Client: The site I'm asking about features a tryptophan on a loop of the target, a pyrin domain-containing protein from Podarcis muralis. The binder is a nanobody, numbered sequentially rather than by an antibody scheme.

Target: MEKTIADCLMSTLENLWEDELKRFKLKLNEFPLREGYDNIPLGTLEKADAVDLSHHLLSFYLEDYAVQVTAEVLRAINCRNEAQRLLVLTGKE

Starting binder: QVQLVESGGGLVQPGRSLRLSCAASGYNFSYLMMAWYRQAPGKQRELVASIKSDGTTRYADSVKGRFTISRDNGKNTVYLQMNSLKPEDTAVYYCNVYTKDYWGQGTQVTVSS

The predicted pose of the binder on its target:
Amino acid sequence: MEKTIADCLMSTLENLWEDELKRFKLKLNEFPLREGYDNIPLGTLEKADAVDLSHHLLSFYLEDYAVQVTAEVLRAINCRNEAQRLLVLTGKE
Amino acid sequence: QVQLVESGGGLVQPGRSLRLSCAASGYNFSYLMMAWYRQAPGKQRELVASIKSDGTTRYADSVKGRFTISRDNGKNTVYLQMNSLKPEDTAVYYCNVYTKDYWGQGTQVTVSS
Repeated sequence: MEKTIADCLMSTLENLWEDELKRFKLKLNEFPLREGYDNIPLGTLEKADAVDLSHHLLSFYLEDYAVQVTAEVLRAINCRNEAQRLLVLTGKE
Repeated sequence: QVQLVESGGGLVQPGRSLRLSCAASGYNFSYLMMAWYRQAPGKQRELVASIKSDGTTRYADSVKGRFTISRDNGKNTVYLQMNSLKPEDTAVYYCNVYTKDYWGQGTQVTVSS
């Protein structure tokens, strides 16, 4: 099990092929968020690798919400296995 | 520190088979997407095959149907079974964590009569 939420996010995003990661970024940029949160700008996302993304998700959202958003975006791009694994790793299923 | 050690290369005739192994140490192998890359002289390194932590695989078009990537999480090892080898498969083969820079020495595969 990963020790931190950041490690779990990074590990999960590192299991995406480059085309899947690109789709993740695009979907994340447009994803509907709870009131009080802003979408991460596309310019920030375009150059981010999995490590950068894990930090951006945590910087823009609370730990629990970052996990929820990540899982929901993964499902939306048909990466359901990765979404489920993230929820298991973080104890949030 | 992360270490990846490739083995199993050699000189073989066209049409023959080889099996490459990649032993990993220094991190949690079972959670990682692993990949095989190759670099022919004068060419850029290219992705050959990849395998997600859940066992899902992808292959470069040039090797589909001939190469099979697999993993044994109990042994922290990734394999590349290479069948029906062609001279154009001649290269140094490297394993790595997908898109990371933990390159080892690689293992030479030479396909020649």

Consultant: That tryptophan is the target's Trp17. Every structure and binding effect here is computed, not measured. Each mutant is built on the best binder so far, the incumbent, and compared with it.

Client: Binder Thr57, in CDR2, only grazes target Trp17. Does Thr57Phe help or harm binding?

Consultant: Neither, really, by prediction. Phenylalanine also just brushes Trp17, so its ring seems to add nothing. The incumbent stays.

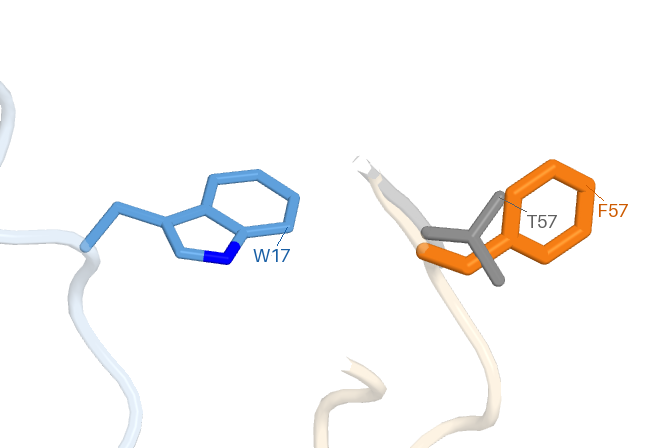
Thr57Phe beside target Trp17, with the old side chain gray, the new one orange and target residues blue. The close-ups each come from a single predicted structure, whose polar contacts are dashed; the text follows the consensus of the predictions, so the two can differ.

Client: How does Ser30Arg+Leu32Arg+Arg58Val bind? In CDR1, Ser30 and Leu32 skim target Arg85 and Asn15 respectively; CDR2's Arg58 lies against target Trp17 and forms a salt bridge with Asp19.

Consultant: Far more weakly, the prediction says, with no reliable binding geometry. Losing the salt bridge may matter, but the substitutions can't be judged separately.

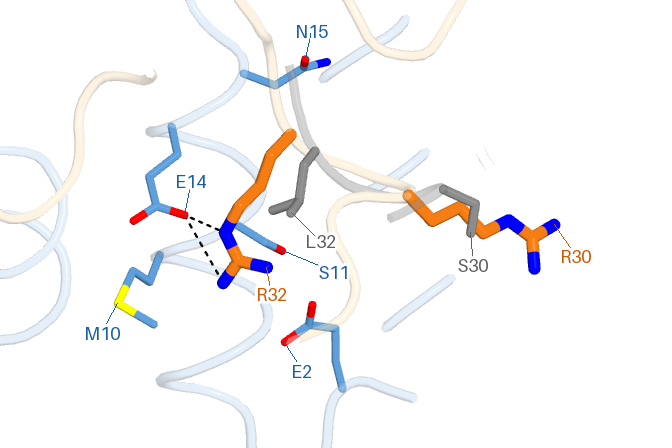
Leu32Arg and Ser30Arg with target Met10, Ser11, Glu14 and Asn15.

Client: CDR1's Met33 rests against target Asn15, Leu16 and Trp17. Does Met33Gly make a stronger partner?

Consultant: No, a much weaker one in the model. Glycine offers only a backbone hydrogen bond to Asn15. Binder Leu32 gains contact with target Ser11, but binder Tyr31 and Lys52 lose their hydrogen bonds to Asn15. Methionine probably fills space that keeps its neighbours seated.

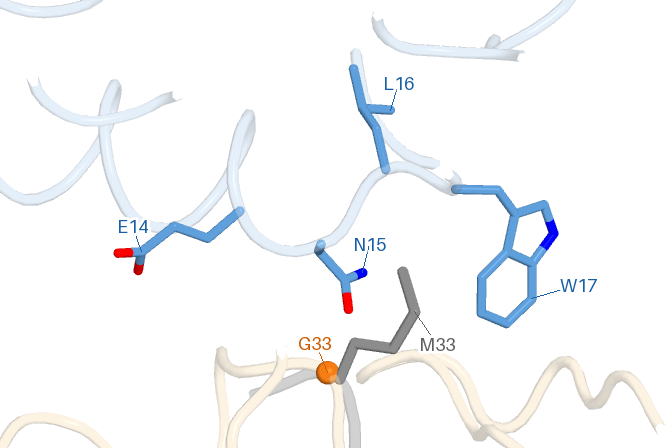
Met33Gly with target Glu14, Asn15, Leu16 and Trp17.

Client: CDR1's Tyr31 touches target Met1 and Arg85, and its backbone hydrogen-bonds to Asn15. Is complex formation favoured or disfavoured by Tyr31Trp?

Consultant: Favoured, as computed. Tryptophan keeps the backbone bond and now lies against target Lys3, Cys8, Ser11 and Leu89. Its broader ring probably covers this largely helical surface better. This mutant becomes the incumbent.

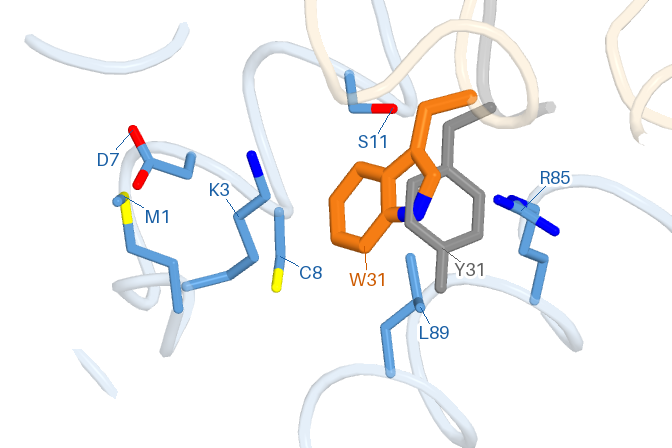
Tyr31Trp with target Met1, Lys3, Cys8, Ser11, Arg85 and Leu89.

Client: Does Lys52Ile+Arg58Val+Lys100Asn help or harm? CDR2's Lys52 touches target Trp17, hydrogen-bonds to Asn15's backbone and pairs with Glu20 and Glu82. Binder Arg58 meets Trp17 and Asp19, while CDR3's Lys100 pairs with target Glu14.

Consultant: It is predicted to harm badly, leaving no credible complex. Stripping positive charges that face an acidic surface is the likely cause.

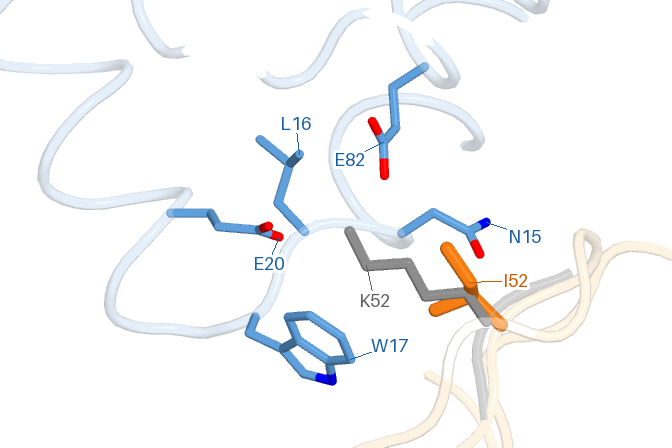
Lys52Ile, laid onto the earlier design's pose, with target Asn15, Trp17, Glu20 and Glu82.

Client: How does Asn28Gln+Ser53Ala+Thr99Ser compare? CDR1's Asn28 touches and hydrogen-bonds to target Lys3. CDR2's Ser53 bonds to target Asn15 through both backbone and side chain, and CDR3's Thr99 leans on target Glu18.

Consultant: It is expected to bind more tightly and becomes the incumbent. Gln28 keeps the Lys3 contacts, Ala53 keeps only the backbone bond, and Ser99 has no lasting contact. Binder Trp31 gains a backbone hydrogen bond to target Ser11. CDR1 may settle better, though no single substitution can be credited.

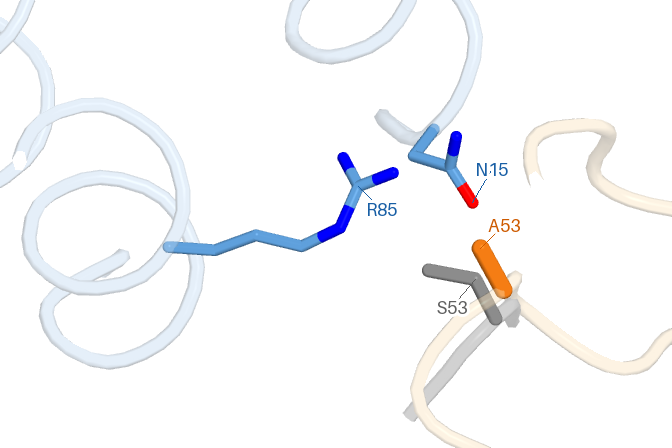
Ser53Ala with target Asn15 and Arg85.

Client: Does Gln28Pro+Trp31Tyr+Lys100Arg give a stronger partner? Gln28 bonds to target Lys3, Trp31 covers the patch around Cys8, and Lys100 pairs with Glu14.

Consultant: No, a weaker one by prediction. Pro28 touches target Met1 instead of bonding to Lys3, Tyr31 misses Cys8 and Ser11, and Arg100 retains the salt bridge. That fits the earlier preference for tryptophan, though proline may contribute.

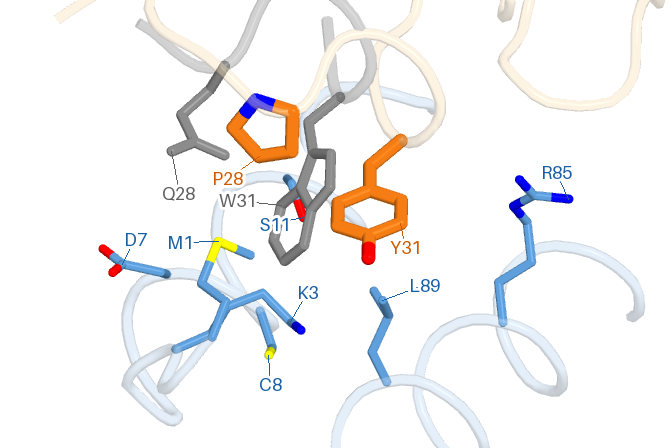
Trp31Tyr and Gln28Pro with target Met1, Lys3, Cys8, Ser11 and Leu89.

Client: Is the complex favoured by Met33Leu+Arg58Lys+Tyr98Leu? Met33 and Arg58 both contact target Trp17, with Arg58 also reaching Asp19. CDR3's Tyr98 sits against Trp17 and hydrogen-bonds to target Glu18's backbone.

Consultant: Strongly disfavoured in the model, which finds no dependable arrangement. Charge and hydrophobic character survive, so shape around Trp17, or the tyrosine's hydrogen bond, may matter too.

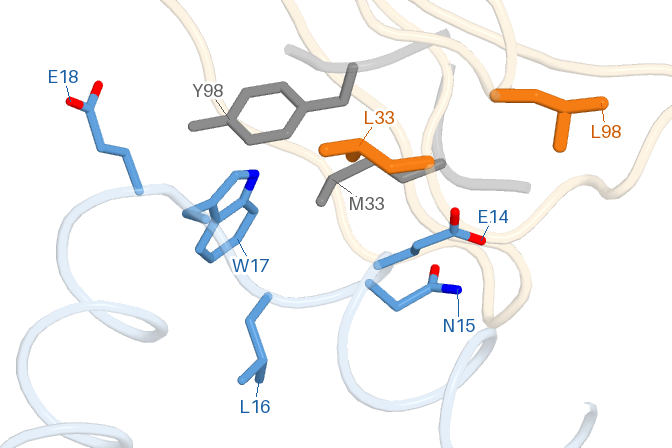
Tyr98Leu and Met33Leu, laid onto the earlier design's pose, with target Asn15, Leu16, Trp17 and Glu18.

Client: Binder Ala53 has just its backbone bond to target Asn15. Does Ala53Arg help or harm?

Consultant: The predicted harm is large. Arginine adds a hydrogen bond to target Ser11's backbone and presses on Asn15 and Arg85, bringing positive charges together. Binder Trp31 loses its Cys8 contact and Ser11 bond. Repulsion and crowding probably outweigh the additions.

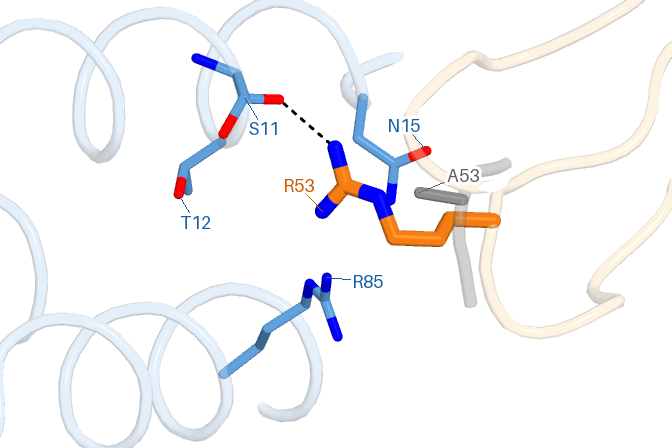
Ala53Arg with target Ser11, Thr12, Asn15 and Arg85.

Client: How does Tyr98Ile bind, replacing the tyrosine that meets target Trp17 and Glu18?

Consultant: Much more weakly, as modelled. Isoleucine loses both and merely skims target Glu14, while binder Ser50 loses its hydrogen bond to Trp17. A short, branched side chain apparently can't match the ring's reach.

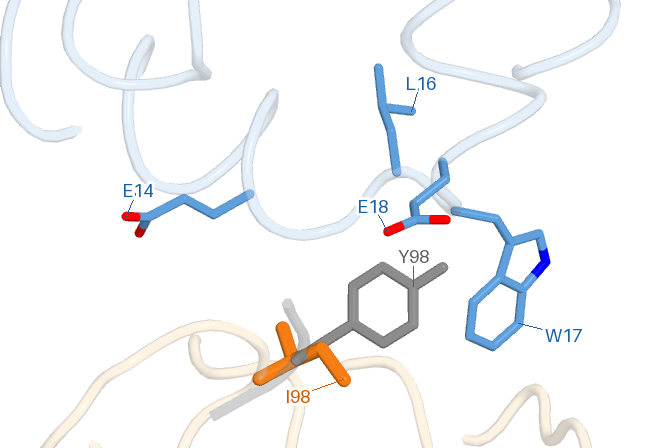
Tyr98Ile with target Glu14, Leu16, Trp17 and Glu18.

Client: Binder Lys52 touches target Asn15 and Trp17, bonds to Asn15's backbone and bridges Glu20 and Glu82. Does Lys52Asn make a stronger partner?

Consultant: No, a far weaker one is predicted, without a trustworthy docking position. Asparagine can hydrogen-bond, but presumably lacks the length and charge those glutamates call for.

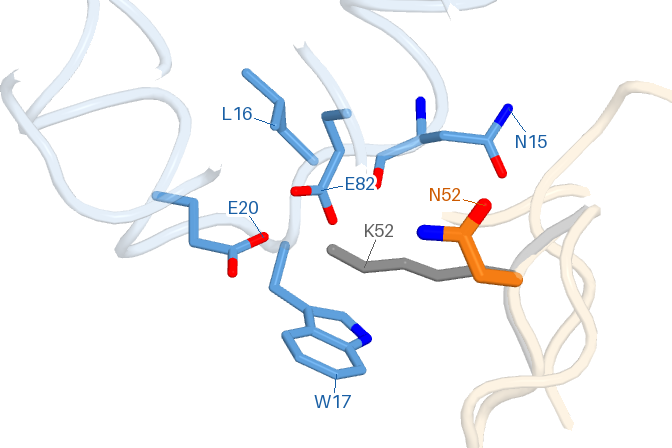
Lys52Asn, laid onto the earlier design's pose, with target Asn15, Trp17, Glu20 and Glu82.

Client: Is complex formation favoured by Tyr98Arg, again at the position facing target Trp17 and Glu18?

Consultant: Heavily disfavoured, as computed. Arginine finds no stable contact despite the nearby acids. Binder Ser50 still touches Trp17 but without its hydrogen bond, and binder Trp31 leaves target Ser11. Length and charge seem not to replace tyrosine's fit.

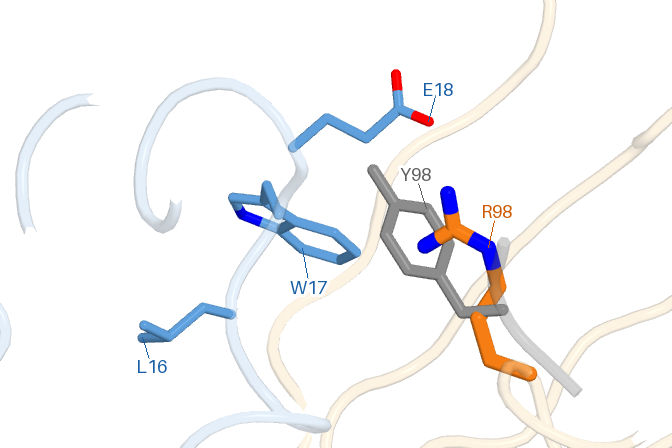
Tyr98Arg with target Leu16, Trp17 and Glu18.

Client: Does Ser50Asn+Arg58Phe+Tyr98Phe help or harm? CDR2's Ser50 hydrogen-bonds to target Trp17; Arg58 and Tyr98 flank that ring and bond to Asp19 and Glu18 respectively.

Consultant: It harms severely in the prediction, and no convincing complex emerges. The phenylalanines can't supply those polar bonds, a plausible cause, although Asn50 could also be responsible.

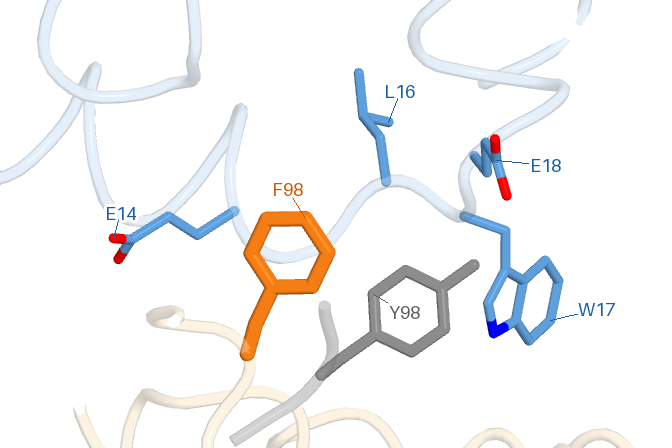
Tyr98Phe, laid onto the earlier design's pose, with target Leu16, Trp17 and Glu18.

Client: How does Leu32Asn+Thr56Met+Thr57Leu compare? Leu32 grazes target Asn15; in CDR2, Thr56 rests on target Trp17 and Thr57 brushes it.

Consultant: It is expected to bind far more weakly. The new residues make much the same contacts, so these don't explain it. Elsewhere, binder Gln28 and Trp31 lose part of their hold on target Lys3, Cys8 and Ser11, perhaps because CDR1 shifts.

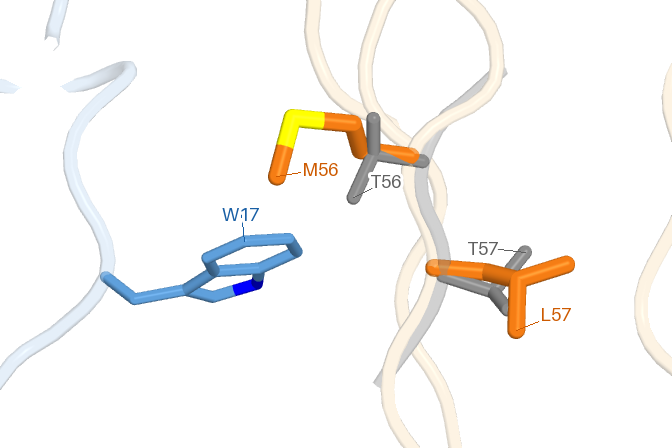
Thr56Met and Thr57Leu beside target Trp17, with the old binder laid onto the new pose.

Client: Binder Arg58 lies on target Trp17 and pairs with Asp19. Does Arg58Ile give a stronger partner?

Consultant: No, a much weaker one in the model. Isoleucine still touches Trp17, but the salt bridge goes, as does binder Ser50's bond to Trp17. Hydrophobic contact alone appears insufficient here.

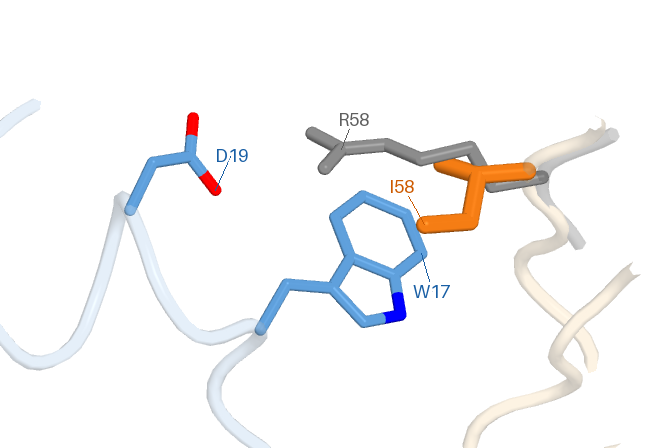
Arg58Ile with target Trp17 and Asp19.

Client: Is the complex favoured by Trp31Tyr+Met33Pro+Lys100Arg? The old residues meet the target's Cys8 patch, Asn15 through Trp17, and Glu14, respectively.

Consultant: Strongly disfavoured by prediction, with no reliable placement. The other substitutions appeared earlier in a mutant that still docked, which casts suspicion on Pro33 without isolating it.

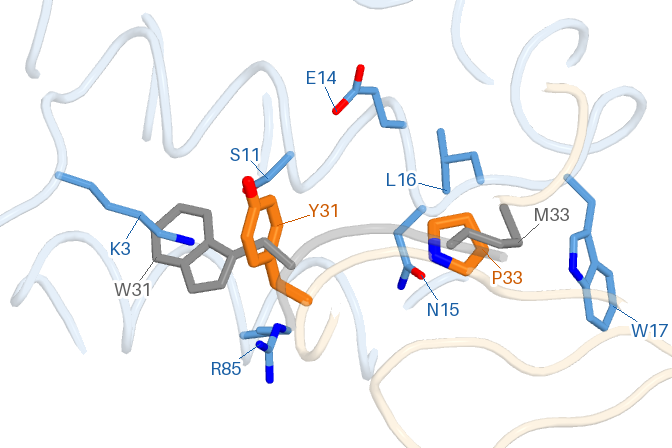
Trp31Tyr and Met33Pro with target Lys3, Ser11, Asn15, Leu16 and Trp17.

Client: CDR1's Tyr27 makes only glancing contact with target Lys3. Does Tyr27His help or harm?

Consultant: Neither, really, as computed. Histidine holds no persistent contact, but there was probably little to lose. The incumbent stays.

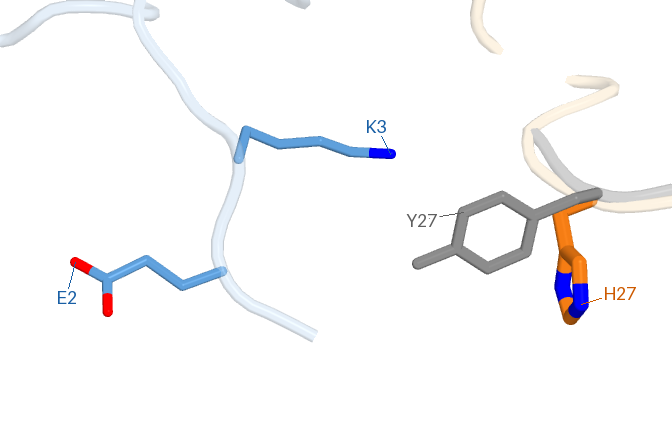
Tyr27His with target Glu2 and Lys3.

Client: How does Ser50Arg+Lys52Tyr+Ala53Trp bind? Ser50 bonds to target Trp17, Lys52 to Asn15, Glu20 and Glu82, and Ala53's backbone to Asn15.

Consultant: Far more weakly, by prediction, with no credible binding mode. Bulky replacements probably crowd the target's loop while sacrificing the lysine's salt bridges.

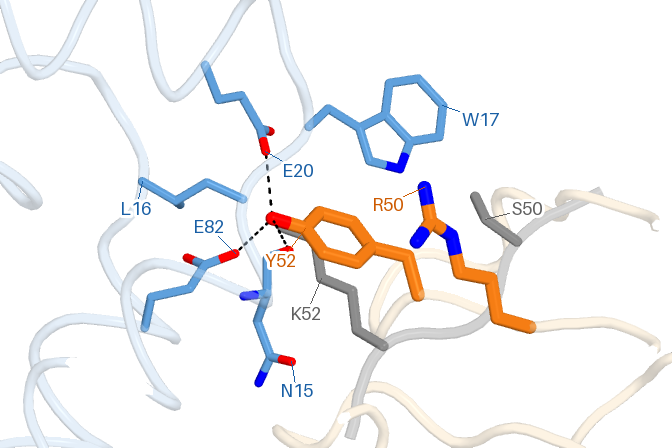
Lys52Tyr and Ser50Arg with target Asn15, Trp17, Glu20 and Glu82.

Client: Does Leu32Pro+Met33Gly+Tyr98Trp make a stronger partner? Leu32 skims target Asn15, Met33 covers Asn15 through Trp17, and Tyr98 meets Trp17 and Glu18.

Consultant: No, a far weaker one is predicted, and its position is uncertain. Met33Gly was already costly alone; the other substitutions don't compensate, and their own effects are unknown.

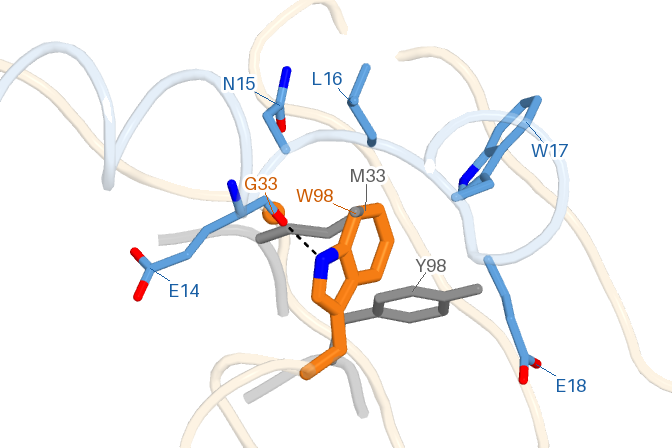
Tyr98Trp and Met33Gly with target Asn15, Leu16, Trp17 and Glu18.

Client: Which design comes out best overall?

Consultant: The incumbent carrying Asn28Gln+Tyr31Trp+Ser53Ala+Thr99Ser. It is predicted to bind better than the start, with a confidently modelled interface.

Its sequence: QVQLVESGGGLVQPGRSLRLSCAASGYQFSWLMMAWYRQAPGKQRELVASIKADGTTRYADSVKGRFTISRDNGKNTVYLQMNSLKPEDTAVYYCNVYSKDYWGQGTQVTVSS

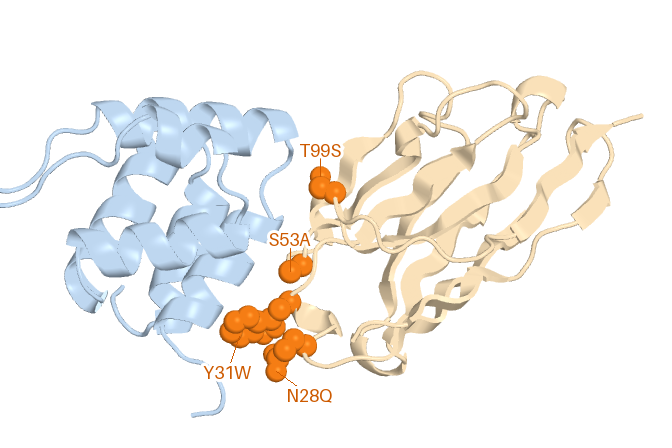
The whole final complex, target pale blue and binder pale orange, with side chains that differ from the start as orange spheres.

Client: What does this target want from a binder?

Consultant: The predictions favour enclosing target Trp17 with binder Met33, Tyr98 and Arg58, alongside Thr56 and a hydrogen bond from Ser50. Position 33 suits methionine's flexible hydrophobic chain, and 98 suits tyrosine, which also bonds to target Glu18's backbone. Long, positive side chains belong at 52, facing target Glu20 and Glu82, and at 58, facing Asp19. Binder Lys100 pairs with target Glu14, though it is never varied alone.

They also favour tryptophan at binder position 31, covering target Lys3, Cys8, Ser11 and Leu89, and a small residue at 53, whose backbone bonds to target Asn15. Binder positions 27 and 57 tolerate the single substitutions tried, without gain. The predictions argue against hollowing out the contacts around Trp17, neutralising positions 52 or 58, and placing a bulky positive residue beside target Arg85.